Interviewer: A lone tryptophan stands out in the target's binding site, on a strand among nonpolar side chains. What protein is this?

Designer: A bacterial nuclear transport factor 2 family protein, or possibly one domain of it. Every structure and outcome here is a model's prediction, plausible but untested by experiment.

Interviewer: The target reads: MKLEKEDDSFVEKVQWLVDRALISELLFSFARALDTKDVVGYIDNYTQDAILELPDPASKSGAAITIHRNEMEDFLRKGLITGYTATHHISTNHQIVITDDTASSRAYLQAVHVKTNPLDHWDAGGWYDCKHIRTPEGWKFTHVKLTAVWITGEPGSIKPA

The starting binder, a 76-residue minibinder, reads: SKEEEIKEKVEEAIEAYFNGDWDAFYDLFYELLKLTGEENPEEELEKLKKMDSLDKYRRLYQKFGKYNLLFFIFWL

Here is the predicted structure of the unmutated complex.
Amino acid sequence: MKLEKEDDSFVEKVQWLVDRALISELLFSFARALDTKDVVGYIDNYTQDAILELPDPASKSGAAITIHRNEMEDFLRKGLITGYTATHHISTNHQIVITDDTASSRAYLQAVHVKTNPLDHWDAGGWYDCKHIRTPEGWKFTHVKLTAVWITGEPGSIKPA
Amino acid sequence: SKEEEIKEKVEEAIEAYFNGDWDAFYDLFYELLKLTGEENPEEELEKLKKMDSLDKYRRLYQKFGKYNLLFFIFWL
Repeated sequence: MKLEKEDDSFVEKVQWLVDRALISELLFSFARALDTKDVVGYIDNYTQDAILELPDPASKSGAAITIHRNEMEDFLRKGLITGYTATHHISTNHQIVITDDTASSRAYLQAVHVKTNPLDHWDAGGWYDCKHIRTPEGWKFTHVKLTAVWITGEPGSIKPA
Repeated sequence: SKEEEIKEKVEEAIEAYFNGDWDAFYDLFYELLKLTGEENPEEELEKLKKMDSLDKYRRLYQKFGKYNLLFFIFWL
């Protein structure tokens, strides 16, 4: 009498594990696209009407700007050609809640910006709070919001030799 | 237009900042102060030169942030 229920429970557990893994991979892909300057790959992670919220550069929290998907290509192409020798966007501590075909997540992110001298870098850290939807192409972002928590080092003043 | 000229110079100033081209950054900041009617642009430039790197960016944003969303590449 419990075989169908146990089978459904097992299928639900497997589905949850798969979905969690795919959403974590989406968060990793987001971070990796920035380091590899993969503008198309970065944008493909978003739905057509998705938004990115970024905080005021003058503060860790303040008025946010909203960047719509149709604005992302120009923004990223201009922004990802800065003169750093390398960047490392490290994504960790993924908190993921899944409800049917939608999900929310928080990812901790550390962005390391390596200057011309590799002993010299500046960093920013914080959280991305995200909303997701399952699509025929996989899980995607519908909303990404950065909250900056800390900065160390001196931004700017470096280009590769 | 004047507003488009300001937007372009803001973009150039942001690029100069992240490339460490301080001469260009200061020249562009000065030109922007003049284009936007700053009463005492020489005094503002001298104040900027005394700031640390983060404060220089924040000052540029404080004065000209409405002209270009490119300021937000700071978080990339």

All substitutions are in the binder, and each variant is compared with the parent sequence, the best so far. Give me a call on N19Q: keep, cut, or indifferent?

Designer: Indifferent; predicted binding is flat. In helix 1, N19 only grazes the target, while the longer glutamine hydrogen-bonds to the backbone of target I81. That brings no net gain, so the parent sequence stays.

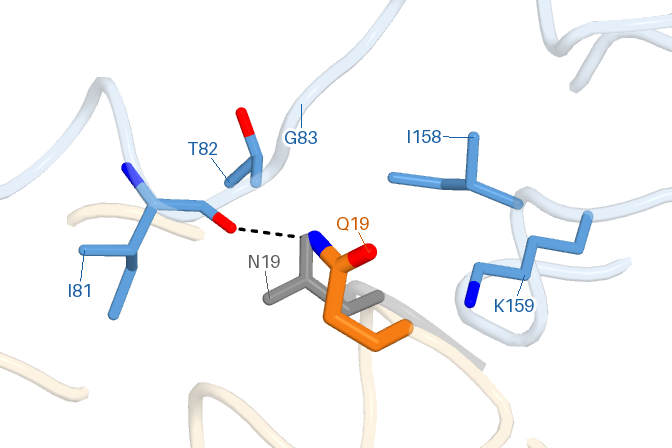
N19Q near target I81 and T82, with the old side chain gray, the new one orange and target residues blue. Only one of the repeated predictions is pictured each time, with dashes for its possible hydrogen bonds; the discussion ignores those that don't recur across predictions.

Interviewer: In the model, does N19Q with L69K tighten or loosen the complex?

Designer: It tightens the modelled complex, and both carry forward. In helix 5, L69 rests on target F75. Lysine instead lays its hydrocarbon stem along target I65 and I67, hydrogen-bonds to the T66 backbone and forms a salt bridge with E71. Since N19Q alone is neutral, lysine probably supplies the gain.

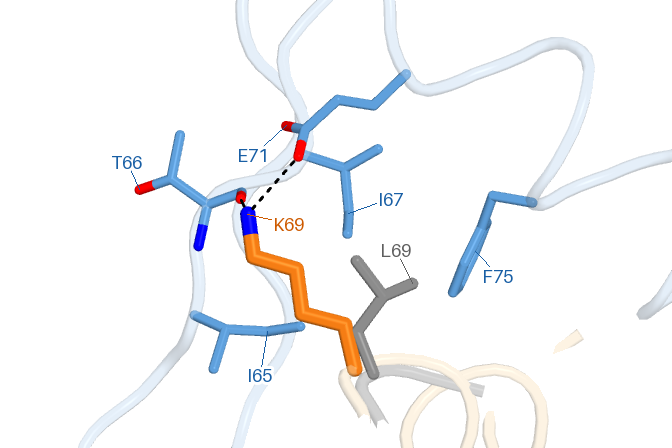
L69K with target I65, T66, I67, E71 and F75.

Interviewer: Does K69D with F72K confer improved recognition of the target?

Designer: No, predicted recognition is far worse. Aspartate loses all of K69's steady contacts. Lysine at 72, also in helix 5, gives up the ring's packing on target L54, P55, D56 and P57 and brings charge to a greasy patch. Either could be costly.

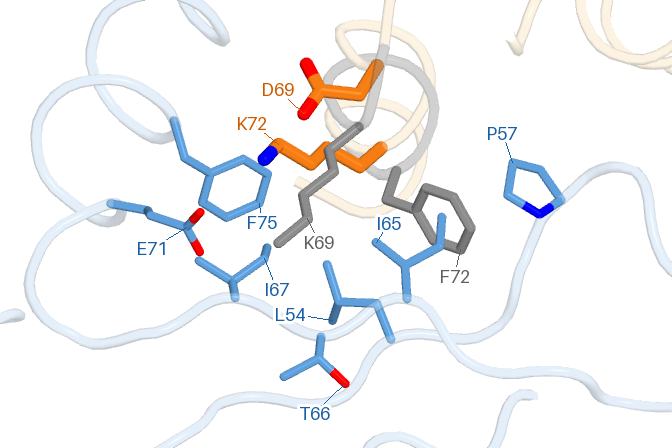
F72K and K69D with target L54, P57, I65 and E71.

Interviewer: Does S53R with I73F make this a weaker binder?

Designer: Yes, it is predicted to be weaker. In helix 4, arginine trades serine's hydrogen bond to the target P155 backbone for one to S157. In helix 5, phenylalanine keeps target G79 but leaves F75 for G83. I can't separate their effects.

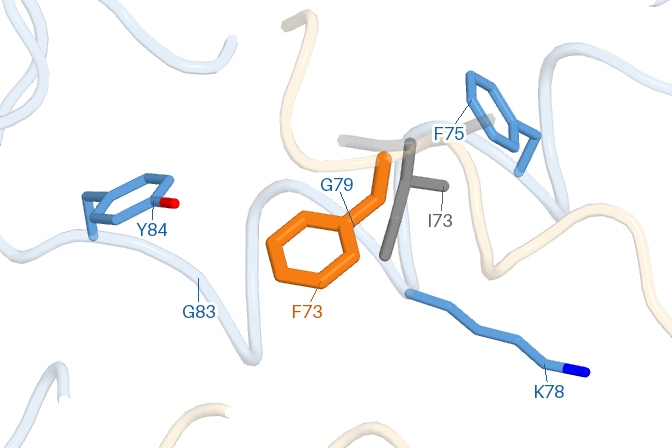
I73F with target F75, G79 and G83.

Interviewer: Does F18Y with F72D make a better binder?

Designer: No, a worse one in the prediction. Tyrosine in helix 1 keeps target G156 and adds I158. Aspartate puts a carboxylate against target L54, I65 and F75, where shedding water is probably expensive, though it isn't tested alone.

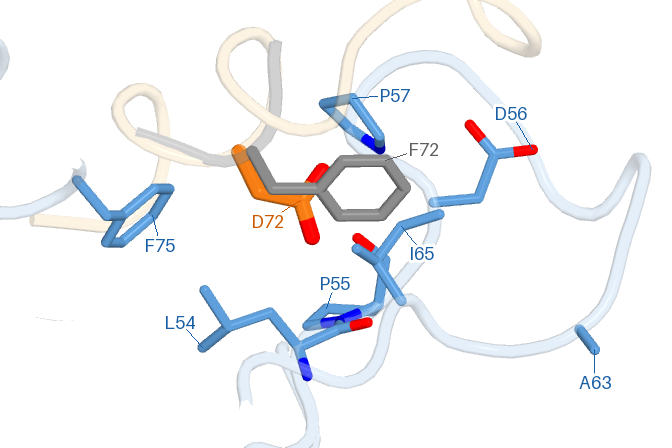
F72D with target L54, P57, I65 and F75.

Interviewer: Your call on K69R with L76F?

Designer: Indifferent; computed binding hardly moves, and neither is kept. Arginine reproduces lysine's contacts, salt bridge included. At the binder's last residue, phenylalanine swaps target G79 and L80 for L54, while the backbone still bonds to target H89 and H113. Both look like fair exchanges.

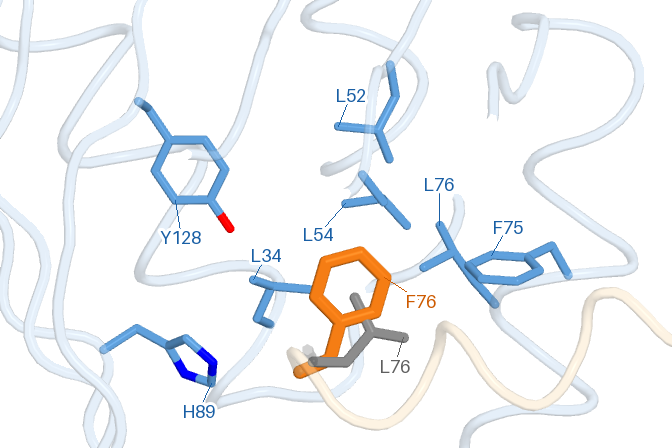
L76F with target L54, F75, L76 and H89.

Interviewer: Does F72L tighten or loosen the complex?

Designer: Neither; the modelled complex is about as tight, so the parent sequence stands. Leucine keeps target L54, P57, I65 and F75, drops P55 and D56, and adds I67. An aromatic ring seems unnecessary here.

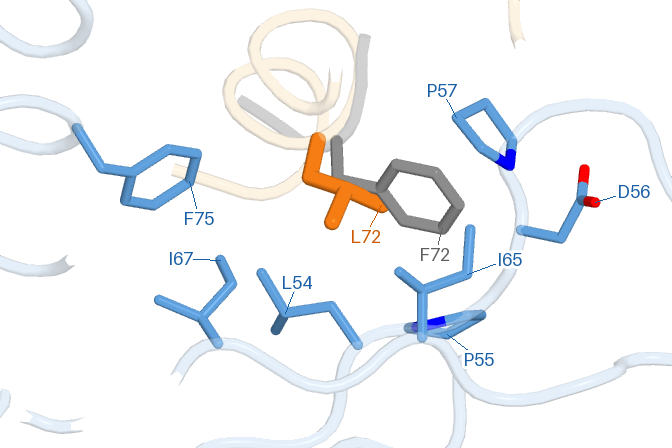
F72L with target L54, P57, I65, I67 and F75.

Interviewer: Does Y57W with W75V improve recognition?

Designer: No, predicted recognition falls sharply, and the model cannot place the binder reliably. In the parent sequence, helix 4's Y57 leans on target P57. Helix 5's W75 bonds to the target P55 backbone and fills a hollow lined by A124, L146, A148 and I151. Valine could hardly do either, but the bulkier residue at 57 may share the blame.

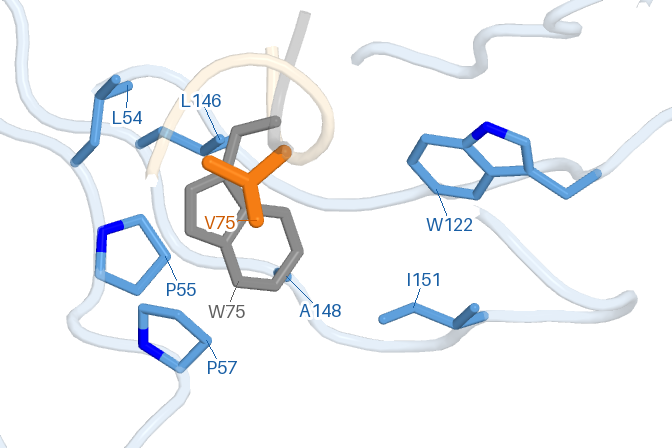
W75V with target P55, L146, A148 and I151.

Interviewer: Do K69M and F72M weaken binding?

Designer: Yes, the model expects weaker binding. M69 touches target I67 and E71 but makes neither the salt bridge nor the backbone hydrogen bond. M72 keeps much the same partners as leucine does, so I suspect the missing charge at 69.

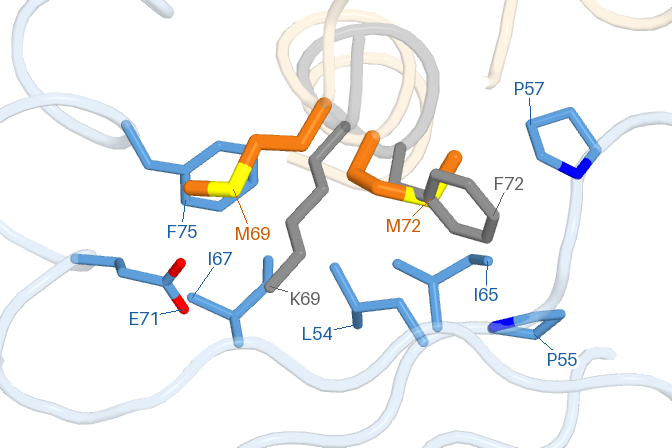
F72M and K69M with target I65, I67, E71 and F75.

Interviewer: Does F74Q make a better binder?

Designer: No, predicted binding worsens. Helix 5's F74 lies against target P57, P155 and that lone tryptophan, W122. Glutamine keeps the prolines but loses W122, and binder Y17 and S53 lose their bonds to the P155 backbone. A polar amide seems a poor replacement among these rings.

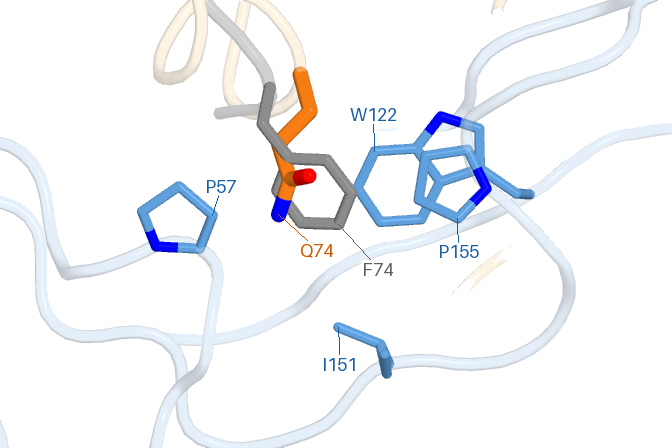
F74Q with target P57, W122 and P155.

Interviewer: Keep, cut, or indifferent on F72A?

Designer: Keep; predicted binding improves, and it joins the parent sequence. Alanine retains only target L54, I65 and F75. Meanwhile binder Y61 reaches target I65, and binder F18 gains a backbone bond with target I158. A small side chain may let its neighbours settle, though they also lose contacts, so the explanation is incomplete.

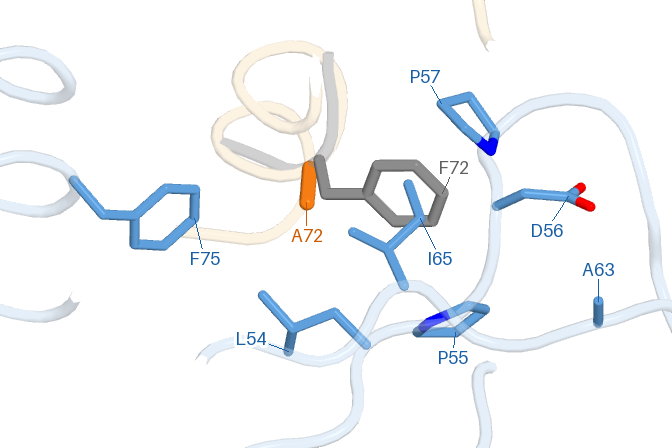
F72A with target L54, I65 and F75.

Interviewer: Does Q19E with K69E tighten or loosen things?

Designer: It loosens the modelled complex. E19 loses glutamine's hydrogen bonds to the target I81 and T82 backbone, as a carboxylate has no hydrogen to donate. E69 replaces the salt bridge with a like charge near target E71, which probably repels it.

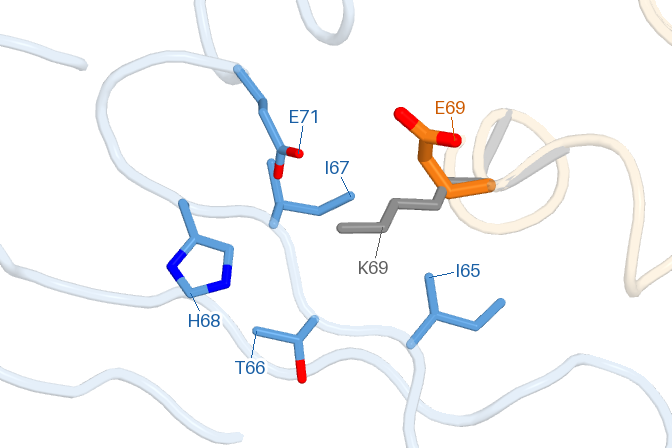
K69E with target I65, T66, I67 and E71.

Interviewer: Is recognition improved by F18P with L70Y?

Designer: No, it is predicted to be much poorer. F18 covers target T82 and G156 and pairs its backbone with I158. Proline loses nearly all of that and may distort helix 1. In helix 5, tyrosine keeps leucine's contact with target K78 and adds D74 and F75, yet the pair still loses.

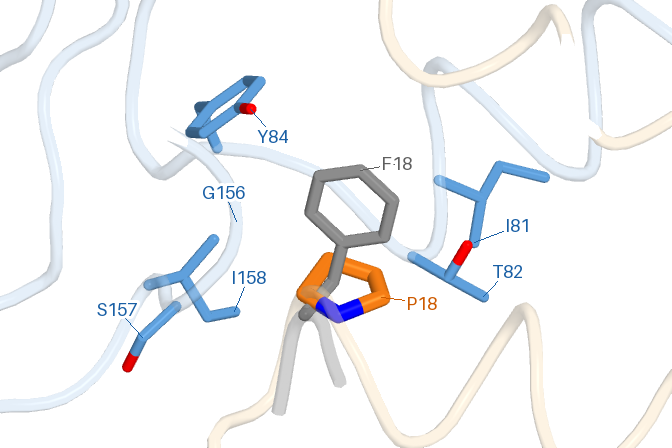
F18P with target T82, G156 and I158.

Interviewer: Do F71P and A72V make it weaker?

Designer: Yes, far weaker by prediction, with no trustworthy bound arrangement. In the parent sequence, F71 touches target P57, and A72 sits against target L54, I65 and F75. Proline probably disrupts helix 5, and branched valine also suits helices less than alanine does.

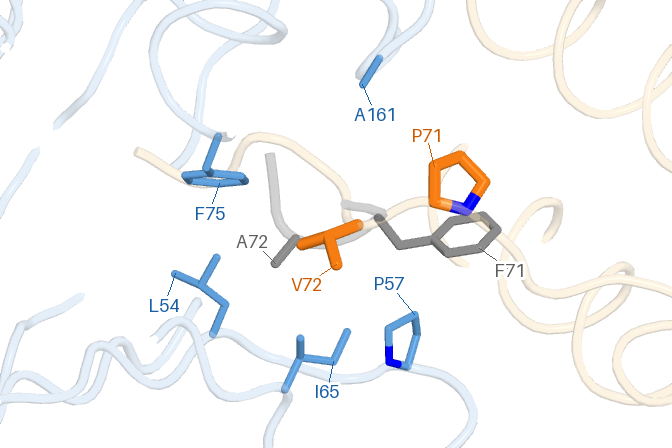
A72V and F71P with target L54, P57, I65 and F75.

Interviewer: Do E11I and F18L give a better binder?

Designer: No, a much worse one in the model. Helix 1's E11 forms a salt bridge with target K78, whereas isoleucine finds no lasting partner. L18 keeps the backbone bond to target I158 but loses the ring's packing on T82 and G156. Both losses may count.

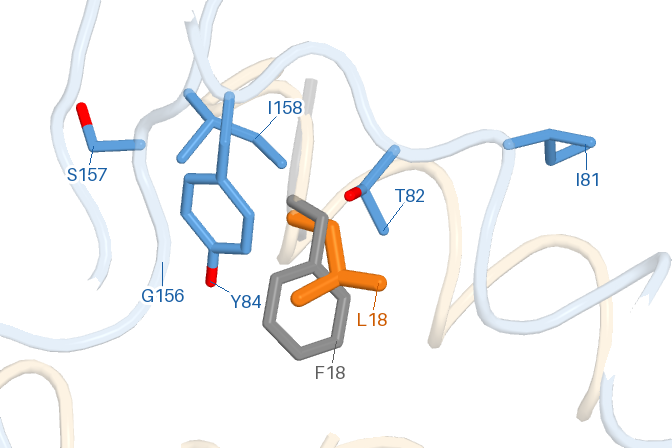
F18L with target T82, G156 and I158.

Interviewer: What's the call on E11N with F71R?

Designer: Cut; predicted binding drops steeply. Asparagine also forfeits the bridge to target K78. R71 keeps target P57, adds I65 and forms a salt bridge with D56, but binder Y61 loses its packing on those same three residues. Arginine may be displacing a useful neighbour.

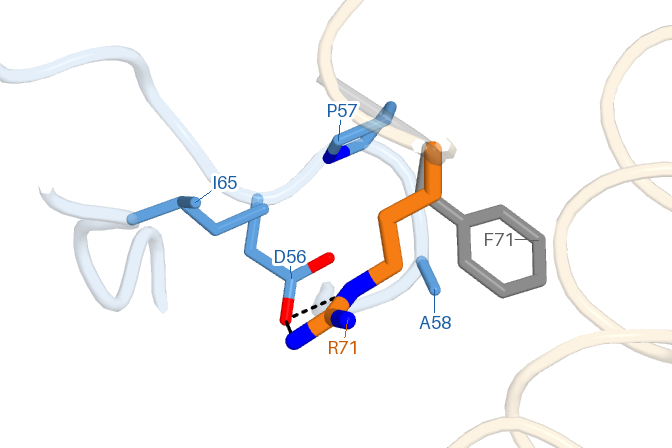
F71R with target D56, P57 and I65.

Interviewer: Does E15R with L54Y tighten or loosen the complex?

Designer: It tightens the predicted complex, and both carry forward. In helix 4, tyrosine keeps leucine's contact with target P155 and extends to I151. In helix 1, arginine only brushes target I81, where glutamate packs. Binder W22 also gains hydrogen bonds to the target K159 and P160 backbone. The broader ring is a plausible cause, but neither substitution appears alone.

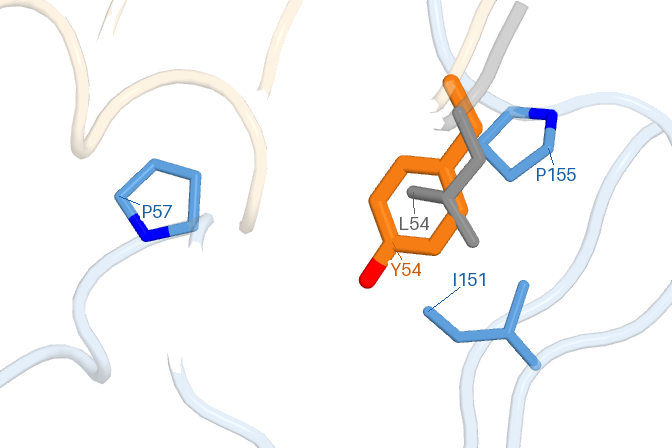
L54Y with target P57, I151 and P155.

Interviewer: Does Y57V improve recognition?

Designer: No, computed recognition is far worse. Tyrosine rests on target P57, and valine appears too short to reach it. Binder Y17 also loses its hydrogen bonds to target P155 and S157, so this ring may support more than its one contact suggests.

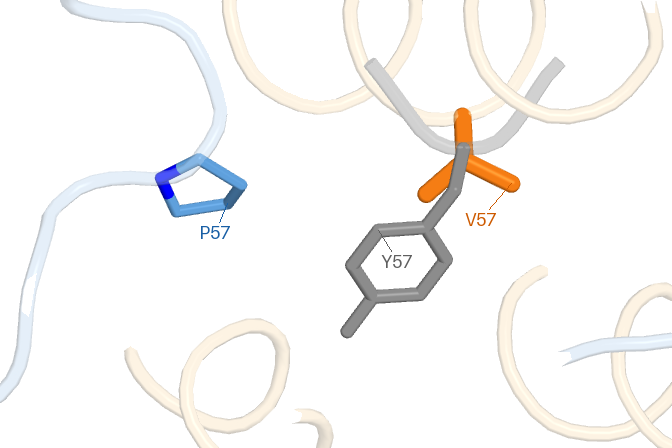
Y57V with target P57.

Interviewer: Do Y17Q and Y57L make it a weaker binder?

Designer: Yes, much weaker in the prediction. In helix 1, glutamine keeps target G156 and S157 but loses tyrosine's bond to the P155 backbone. L57, like valine, misses target P57. The parent sequence stays.

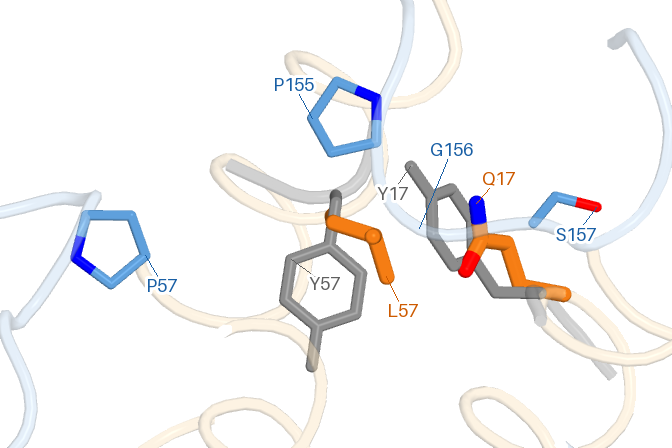
Y17Q and Y57L with target P57, P155, G156 and S157.

Interviewer: Which design comes out best overall?

Designer: The one carrying E15R, N19Q, L54Y, L69K and F72A. It is predicted to bind far better than the start, with a confidently modelled interface: SKEEEIKEKVEEAIRAYFQGDWDAFYDLFYELLKLTGEENPEEELEKLKKMDSYDKYRRLYQKFGKYNKLFAIFWL

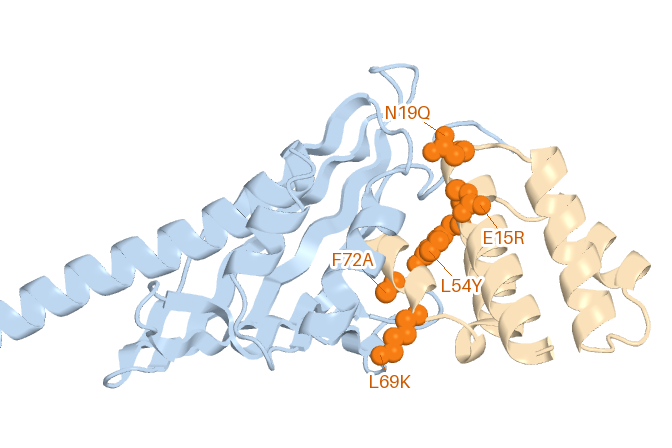
The final complex, with the target pale blue, the binder pale orange and side chains that differ from the start as orange spheres.

Interviewer: So what does this target want from a binder?

Designer: The predictions favor a largely nonpolar helix 5, with W75 in the hollow by target L146, A148 and I151, F74 against target W122, and a small alanine at 72. They favor a long, positive side chain at 69 facing target E71, and glutamate at 11 facing target K78. Tyrosine at 57 suits target P57, while the rings of binder Y17, F18, W22 and Y54 line the target's loop from P155 onward.

They disfavor acidic or uncharged residues at 69, charge at 72, proline in the contacting helices, and smaller or polar replacements for the rings at 17, 18, 57, 74 and 75. Much of that rests on paired substitutions, and the clearest single cases are at 57, 74 and the alanine at 72.